One arginine, on a strand of a Dabb family protein, meets three different side chains of the antibody fragment we are looking at. Our site runs from that strand, through a loop with a proline, to a nearby helix.

Here is the target: MIRHVVLFKFKPGIDWNDPRALAAERTAAKVGTEVPQLRDWRYGRNLSTRDIAYDFLVDGLLNDMEDVEKYLVHPFHQDAIRQWREISDWVIVDVEV

And here is the starting Fv: VH: QVQLQESGPGLVKPSETLSLTCTVSGFSITGYSWHWVRQAPGKGLEWLGVIHEEDDTTYNTPFTSRLTISVDTSKNQFSLKLSSVTAADTAVYYCARMLTTYFDHWGQGTLVTVSS VL: EIVLTQSPDFQSVTPKEKVTITCRASQSIDDSLHWYQQKPDQSPKLLIKHASELVSGIPSRFSGSGSGTDFTLTINSLEAEDAATYYCQQKYKSPITFGQGTKLEIK

In silico complex, binder last:
């Protein structure tokens, strides 16, 4: 199985009071039920006060890299990415588990 | 342990509104999708709709004009209203939690009879 | 809408026999097919998720297989308590749909 992890960092001037951040969080929460390739889906806001901390996490479990590709091109995921790109930058890792 | 419990009137008159509440215990209602499914006597399961949070609902096509699903996070409850009922709406009504794409927890079900 | 068609609708079965129930999807749903057991006057109970993953606490005599459009639920050495109606379900694509059900009764 593949664990797909994404860490989002807000662009300057953005925080959780921004309506766009709240909408993006709500859309991210639904990805786990809208994208059928996902076998597990976790998400949450950062609690760390360290300067190196990112702001938001998503963590998806997929069967294989073929399913990762189906997830990446899924229309609901593409909509979520459009919302997050407006307010953040991110890094990713895909690991075998 | 997670429990879901349906409550509401067991008898509803034709043309009136069927109203049910699902009380969730053992888990916070936030972070999951919450569904209503019904089963007419001797028949199969029929999905009615889902609520994720507040105004985020999706209804099965036959019910879009009559069905309202709502949530009350302060009471850890979600509710169903089905307007303009007929005898065809007589069924056992289940609330259920969906985890990704499957229902991992179901309420006990409550029979609602539509009769004059 | 994705239609799930189960076969058979009804089967009279003898304890200790191997029982196979099928579910056919009207289009490919990969392995996004889940199985439920419903005993008389009870709510549905999840048995198998993602076509073949046995749920914790479900007896190992239950198994599932399939991918794409054709799926099977197998009960290896049927027990009397397995008399129930069985449903398949998908959410590969909205709306959520169930098969019409397969009722197993003990001979």
């Amino acid at each position: 199985m593949i664990r797909h992890v994404v860490l989002f960092k807000f662009k300057p001037g953005i925080d959780w009071n921004d309506p766009r951040a709240l909408a993006a969080e709500r859309t991210a929460a639904k990805v786990g039920t809208e994208v059928p390739q996902l076998r597990d889906w976790r998400y949450g806001r950062n609690l760390s006060t360290r300067d190196i901390a990112y702001d938001f996490l998503v963590d998806g479990l997929l069967n294989d890299m073929e399913d990762v590709e189906k997830y990446l091109v899924h229309p609901f995921h593409q909509d979520a990415i459009r919302q997050w790109r407006e307010i953040s930058d991110w890094v990713i890792v895909d690991v075998e588990v | 342990q997670v429990q879901l419990q349906e409550s509401g009137p067991g008898l509803v008159k034709p043309s009136e509104t069927l109203s049910l509440t699902c009380t969730v215990s053992g888990f916070s209602i936030t972070g999951y999708s919450w569904h209503w499914v019904r089963q007419a006597p001797g028949k199969g399961l029929e999905w009615l709709g889902v609520i994720h949070e507040e105004d985020d609902t999706t209804y099965n096509t036959p019910f879009t004009s009559r069905l309202t699903i709502s949530v009350d996070t302060s009471k850890n409850q979600f509710s169903l209203k089905l307007s303009s009922v007929t005898a065809a709406d007589t069924a056992v009504y289940y609330c259920a939690r969906m985890l990704t794409t499957y229902f991992d927890h179901w309420g006990q079900g409550t029979l609602v009879t539509v009769s004059s | 809408e994705i239609v799930l068609t189960q076969s058979p609708d009804f089967q009279s079965v003898t304890p200790k026999e191997k029982v196979t129930i099928t579910c056919r999807a009207s289009q490919s749903i990969d392995d996004s097919l889940h199985w439920y057991q419903q005993k008389p006057d009870q709510s549905p109970k999840l048995l198998i998720k993602h076509a073949s993953e046995l749920v914790s606490g479900i007896p190992s005599r239950f198994s599932g297989s399939g991918s794409g459009t054709d799926f099977t639920l197998t009960i290896n050495s049927l027990e009397a308590e397995d008399a129930a109606t069985y449903y398949c379900q998908q959410k590969y694509k909205s709306p959520i749909t169930f098969g019409q059900g397969t009722k197993l009764e003990i001979k």

Every structure and outcome is computed, and none has been confirmed by experiment. Numbering is sequential along each chain. Binder residues are labelled heavy or light, and all others, like that arginine, Arg39, are the target's. Each variant is built on and compared with the best design so far, the parent.

We begin with heavy His52 to Lys, where the histidine rests against Lys30. Predicted binding is weaker. The complex cannot be modelled reliably, but a positive charge beside a target lysine is plausibly repelled.

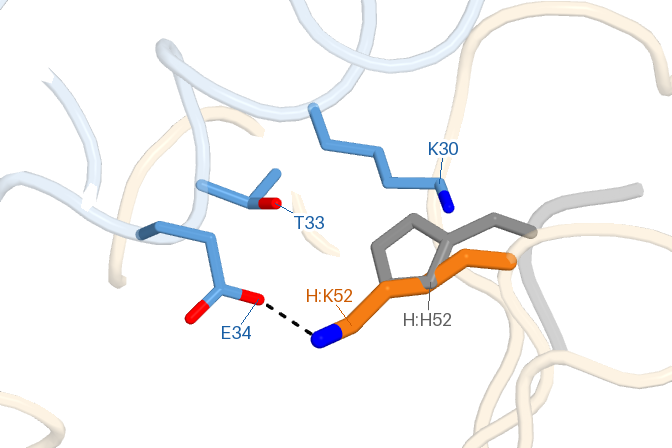
Heavy His52 to Lys near Lys30, Thr33 and Glu34, with the old side chain gray, the new one orange and target residues blue. Here and below, any dashes link polar atoms that lie close in one sampled model; only those that persist from model to model count as bonds in the text.

Light Glu53 to Asp shortens an acid that forms a salt bridge with Arg39. Predicted binding is about the same, and the parent stays. The aspartate makes no lasting contact, which suggests this bridge is dispensable.

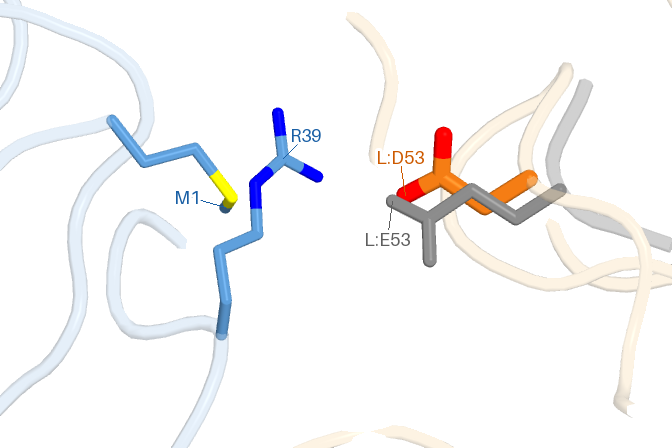
Light Glu53 to Asp, with Met1 and Arg39.

Now combine light Asp30 to Tyr with light Glu53 to Asp. The original acids pair with Lys70 and Arg39, respectively. This variant is expected to be a much weaker binder, and its placement is uncertain. Since the second edit is neutral alone, suspicion falls on the tyrosine, which cannot form the bridge to Lys70.

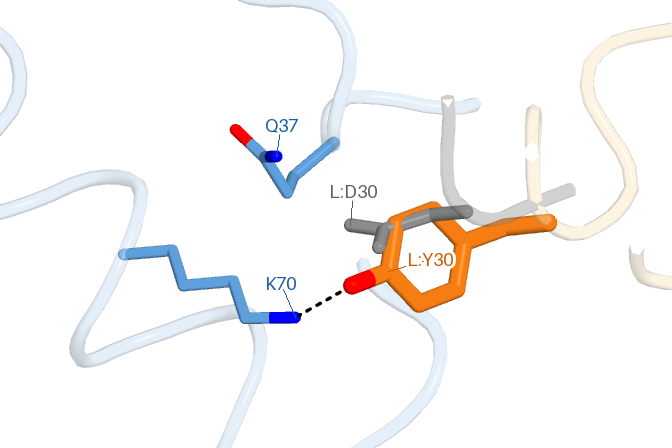
Light Asp30 to Tyr, with Gln37 and Lys70.

Heavy Thr101 to Ile puts a more hydrophobic residue where threonine lies against Pro36. Predicted binding hardly moves, so threonine stays. Isoleucine meets the same proline and apparently adds little.

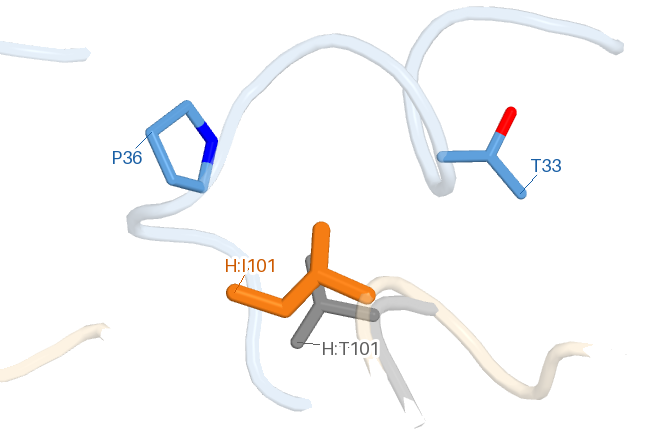
Heavy Thr101 to Ile, near Thr33 and Pro36.

Next door, heavy Thr100 to Ile changes a residue that touches Asp40. Predicted binding is level with the parent, which we keep. Isoleucine reaches Arg39 as well, so extra contact need not bring a gain.

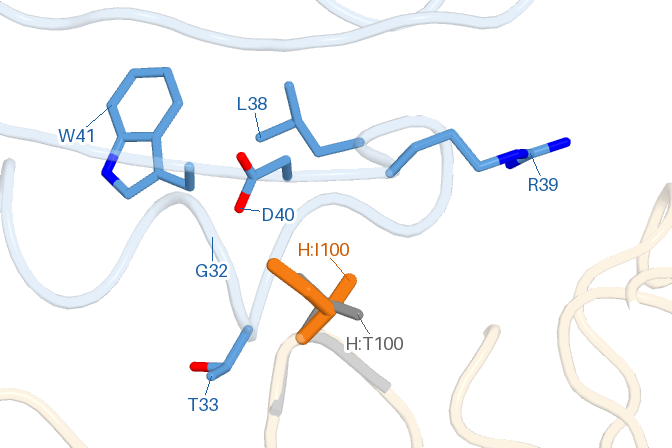
Heavy Thr100 to Ile, near Gly32, Arg39 and Asp40.

Heavy Thr100 to Asn offers that same neighbour, Asp40, an amide. Predicted binding is weaker. There is no dependable structure to inspect, though a more polar side chain may cost more to bury here.

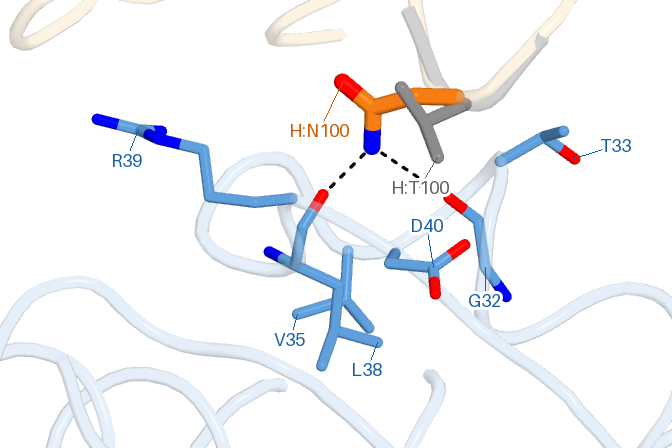
Heavy Thr100 to Asn, near Gly32, Arg39 and Asp40.

Over at the helix, heavy Ser33 to Phe enlarges a residue that only grazes the target's Thr33. Predicted binding is much stronger, and this becomes the parent. The ring lies across Ala29, Lys30 and Thr33, probably covering surface that serine leaves open. Light Lys91 also gains a hydrogen bond to Thr33, while heavy His52 loses its packing against Lys30.

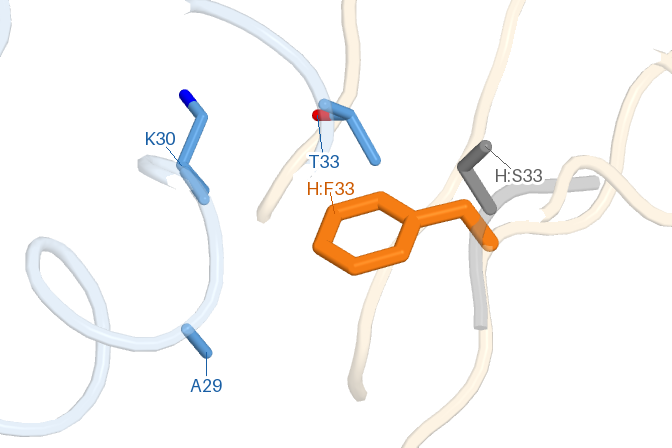
Heavy Ser33 to Phe, with Ala29, Lys30 and Thr33.

Light Ser32 to Met replaces a residue that hydrogen bonds to the backbone of Pro36. We get much weaker predicted binding, with no trustworthy arrangement of the partners. Methionine lacks the hydroxyl and may be too long for the space.

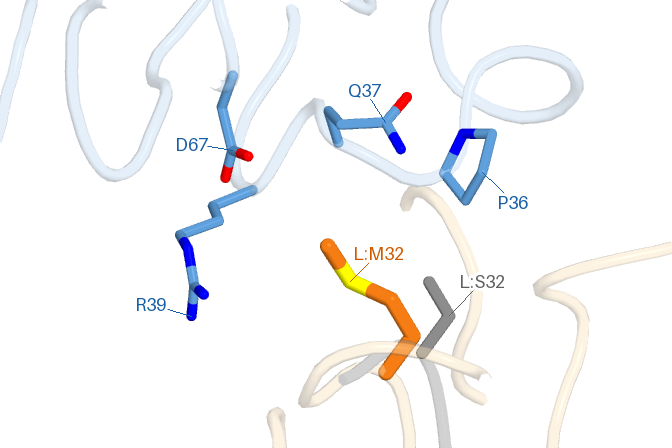
Light Ser32 to Met, near Pro36, Gln37 and Arg39.

What about light His50 to Asp? The histidine both leans on Arg39 and hydrogen bonds to it. The variant is expected to be a much weaker binder. Yet aspartate keeps the packing and forms a salt bridge, and heavy Asp56 gains contact with Arg26, so the contacts do not explain the loss. Perhaps another acid sits poorly where light Asp31 and light Glu53 already attend the arginine.

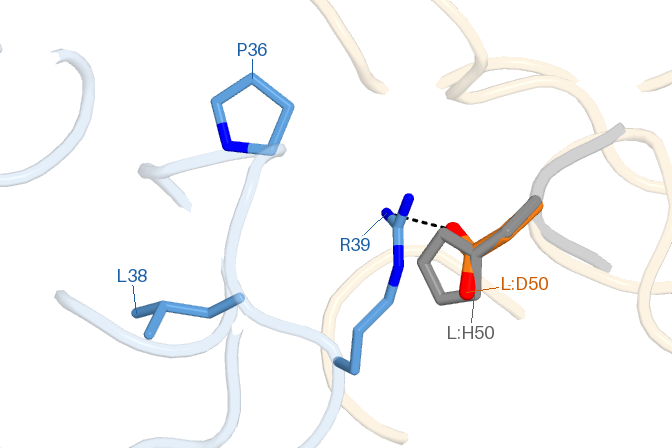
Light His50 to Asp, with Pro36, Leu38 and Arg39.

Heavy Phe33 to Gly removes the side chain that spans Ala29, Lys30 and Thr33. Predicted binding is much weaker. Glycine holds no contact, and light Lys91 loses its added hydrogen bond. Heavy His52 returns to Lys30 and heavy Glu53 pairs with Arg26, but these seem poor substitutes for the ring.

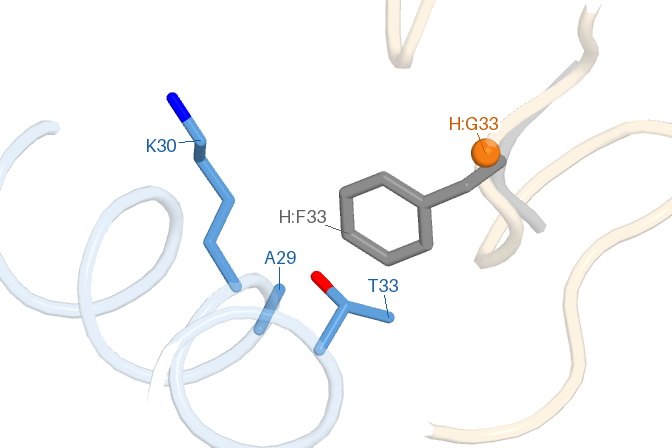
Heavy Phe33 to Gly, with Ala29, Lys30 and Thr33.

Heavy Tyr32 to Gln changes a residue with no consistent target contact. Predicted binding is stronger, and we carry the edit forward. Glutamine has no consistent contact either, so the interface gives no explanation; an indirect effect on the loop bearing heavy Phe33 is possible.

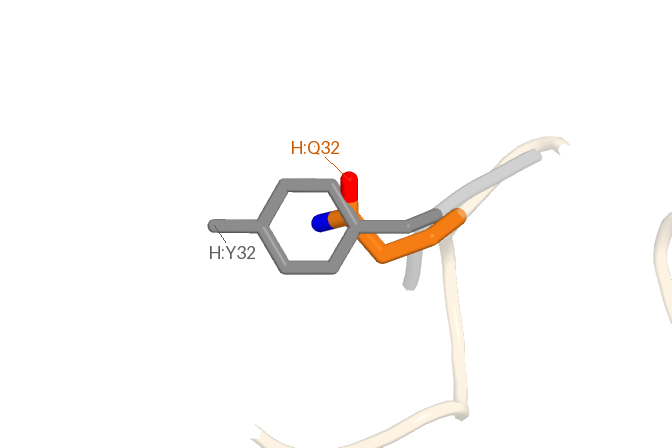
Heavy Tyr32 to Gln, with no target residue close enough to draw.

Light His50 to Val puts a small hydrophobic group in place of the ring that packs and hydrogen bonds with Arg39. The result is much weaker predicted binding. Valine keeps only the packing. Taken with the aspartate variant, this suggests that histidine's shape and polarity matter together.

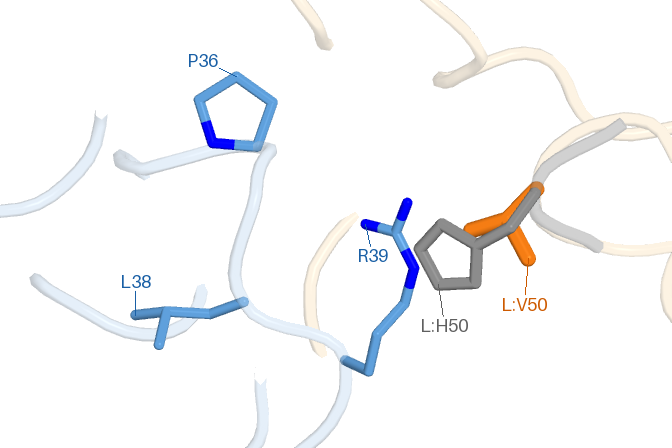
Light His50 to Val, with Pro36, Leu38 and Arg39.

Now take light Asp30 to Glu with light Asp31 to Pro. These aspartates form salt bridges with Lys70 and Arg39, respectively. The variant is expected to be a weaker binder. Glutamate keeps Lys70 and hydrogen bonds to Gln37, but approaches the like charge of Asp67. Proline only brushes Arg39, and light His50 loses its hydrogen bond. Either edit could be responsible.

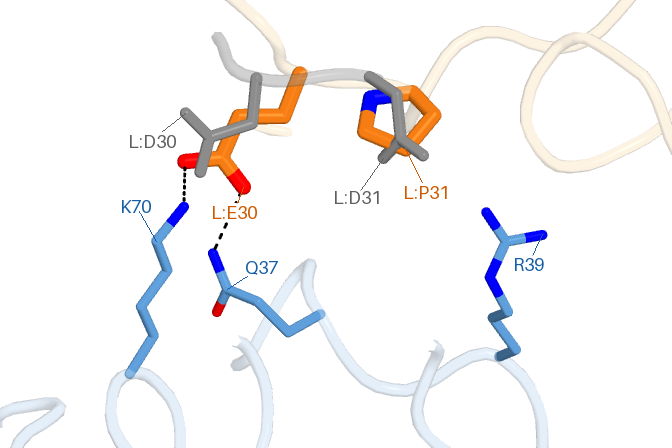
Light Asp30 to Glu and light Asp31 to Pro, with Gln37, Arg39 and Lys70.

Heavy Phe33 to Val trades the ring, which in this parent covers Lys30 and Thr33, for a branched side chain. Predicted binding is weaker. Valine reaches only Thr33, although heavy His52, heavy Glu53 and heavy Met98 pick up contacts along the helix. The loss is smaller than with glycine, consistent with hydrophobic coverage mattering here.

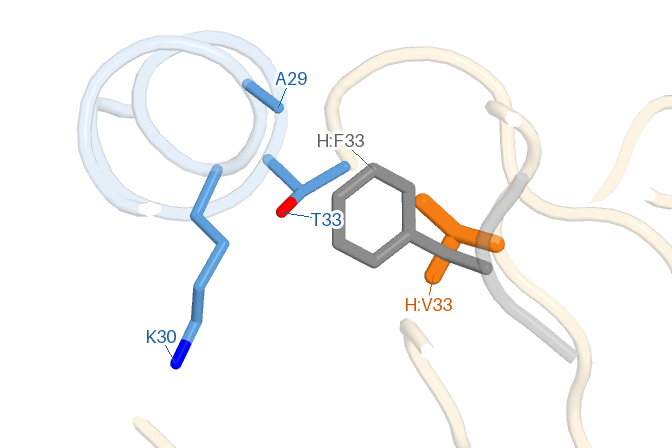
Heavy Phe33 to Val, with Ala29, Lys30 and Thr33.

Light Glu53 to Asp returns on the current parent, where the glutamate still pairs with Arg39. Predicted binding is essentially unchanged, and glutamate stays. The bridge again disappears, apparently at little cost.

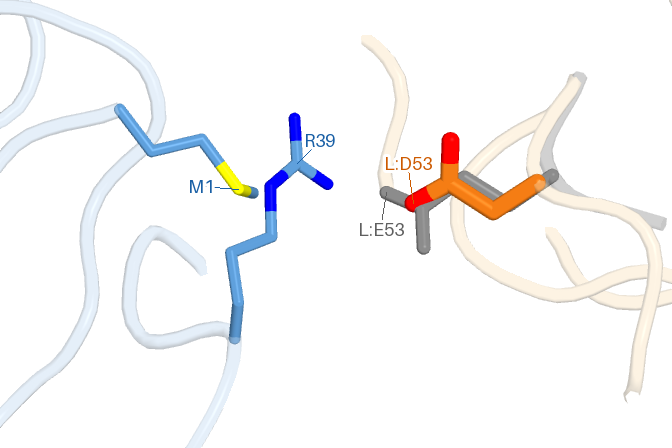
Light Glu53 to Asp, beside Met1 and Arg39.

Heavy His52 to Phe comes with light Ile29 to Val. The histidine now just skims Arg26, Ala29 and Lys30, while the isoleucine has no regular target partner. Predicted binding is about the same, and neither edit is kept. Phenylalanine settles against all three residues, and valine stays out of contact. The added packing may be worth little, or the edits may offset each other.

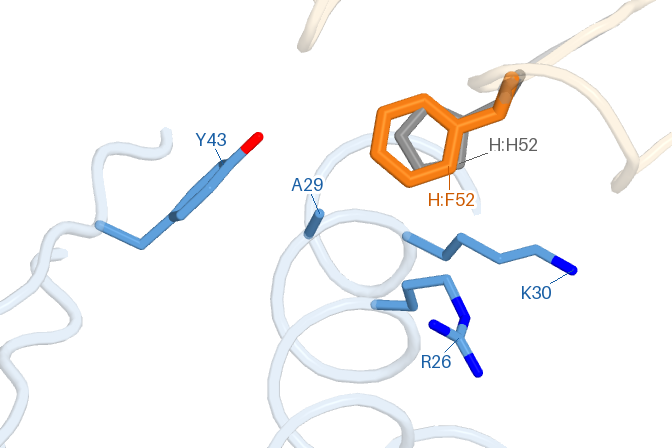
Heavy His52 to Phe, near Arg26, Ala29 and Lys30.

Heavy Gly31 to Arg comes with heavy Thr100 to Leu. The glycine scarcely reaches Tyr43, and the threonine rests on Asp40. This variant is expected to be a stronger binder, and both edits are kept. Arginine lies against Tyr43 and hydrogen bonds to its backbone, while leucine spans Gly32, Arg39 and Asp40. Heavy Asp55 gains a salt bridge to Arg26, and light His50 loses its hydrogen bond to Arg39. Broader coverage is the likely reason, but we cannot credit either edit alone.

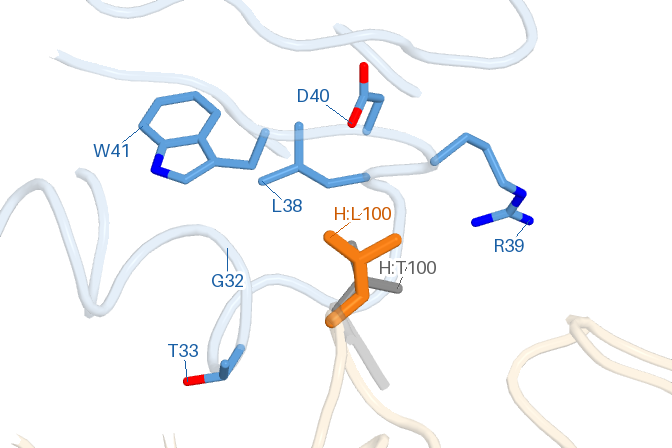
Heavy Thr100 to Leu, near Gly32, Arg39 and Asp40.

Light Lys91 to Ser shortens a residue that pairs with Glu34 and hydrogen bonds to both the backbone and side chain of Thr33. Predicted binding is much weaker, so lysine stays. No reliable complex emerges, but serine is uncharged and presumably too short to maintain that network.

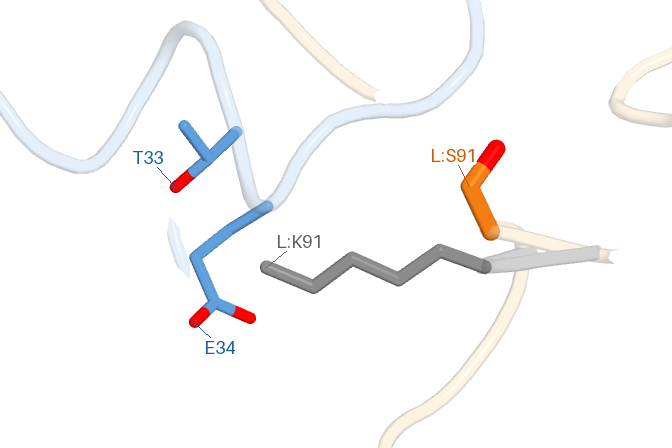
Light Lys91 to Ser, with Thr33 and Glu34.

The best design overall therefore carries heavy Gly31 to Arg, heavy Tyr32 to Gln, heavy Ser33 to Phe and heavy Thr100 to Leu. Its interface is modelled with confidence, and its predicted binding is much stronger than at the start.

Here is its sequence: VH: QVQLQESGPGLVKPSETLSLTCTVSGFSITRQFWHWVRQAPGKGLEWLGVIHEEDDTTYNTPFTSRLTISVDTSKNQFSLKLSSVTAADTAVYYCARMLLTYFDHWGQGTLVTVSS VL: EIVLTQSPDFQSVTPKEKVTITCRASQSIDDSLHWYQQKPDQSPKLLIKHASELVSGIPSRFSGSGSGTDFTLTINSLEAEDAATYYCQQKYKSPITFGQGTKLEIK

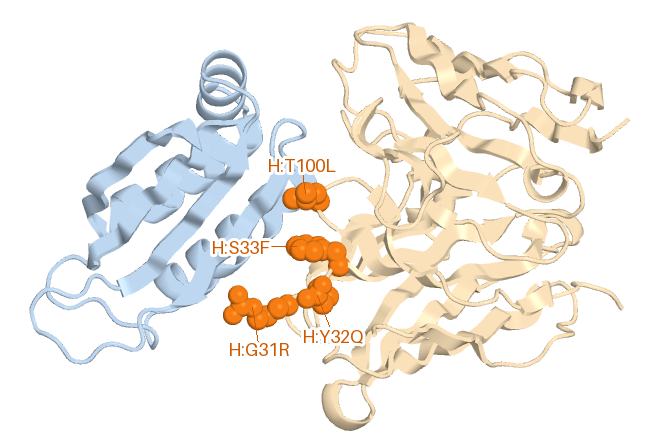
The whole final complex, target pale blue and binder pale orange, with side chains that differ from the start as orange spheres.

So what does this target want? The predictions favor a large hydrophobic ring at heavy 33, over Lys30 and Thr33, and a lysine at light 91 reaching Thr33 and Glu34. They favor histidine at light 50 against Arg39, even though its hydrogen bond is absent from the best design, and a small polar residue at light 32. Around this core, acids meet the target's bases: light Asp30 with Lys70, light Asp31 with Arg39, heavy Asp55 with Arg26 and heavy Asp56 with Lys30, though none is edited alone. Heavy Arg31 and heavy Leu100 are favored as a pair, and heavy Gln32 helps without a direct contact.

The predictions argue against shrinking heavy 33 or light 91, against bulk at light 32, and against lysine at heavy 52 or asparagine at heavy 100. They also caution against simply collecting salt bridges to Arg39: the one from light 53 appears expendable, and trading light His50 for an aspartate makes predicted binding much weaker.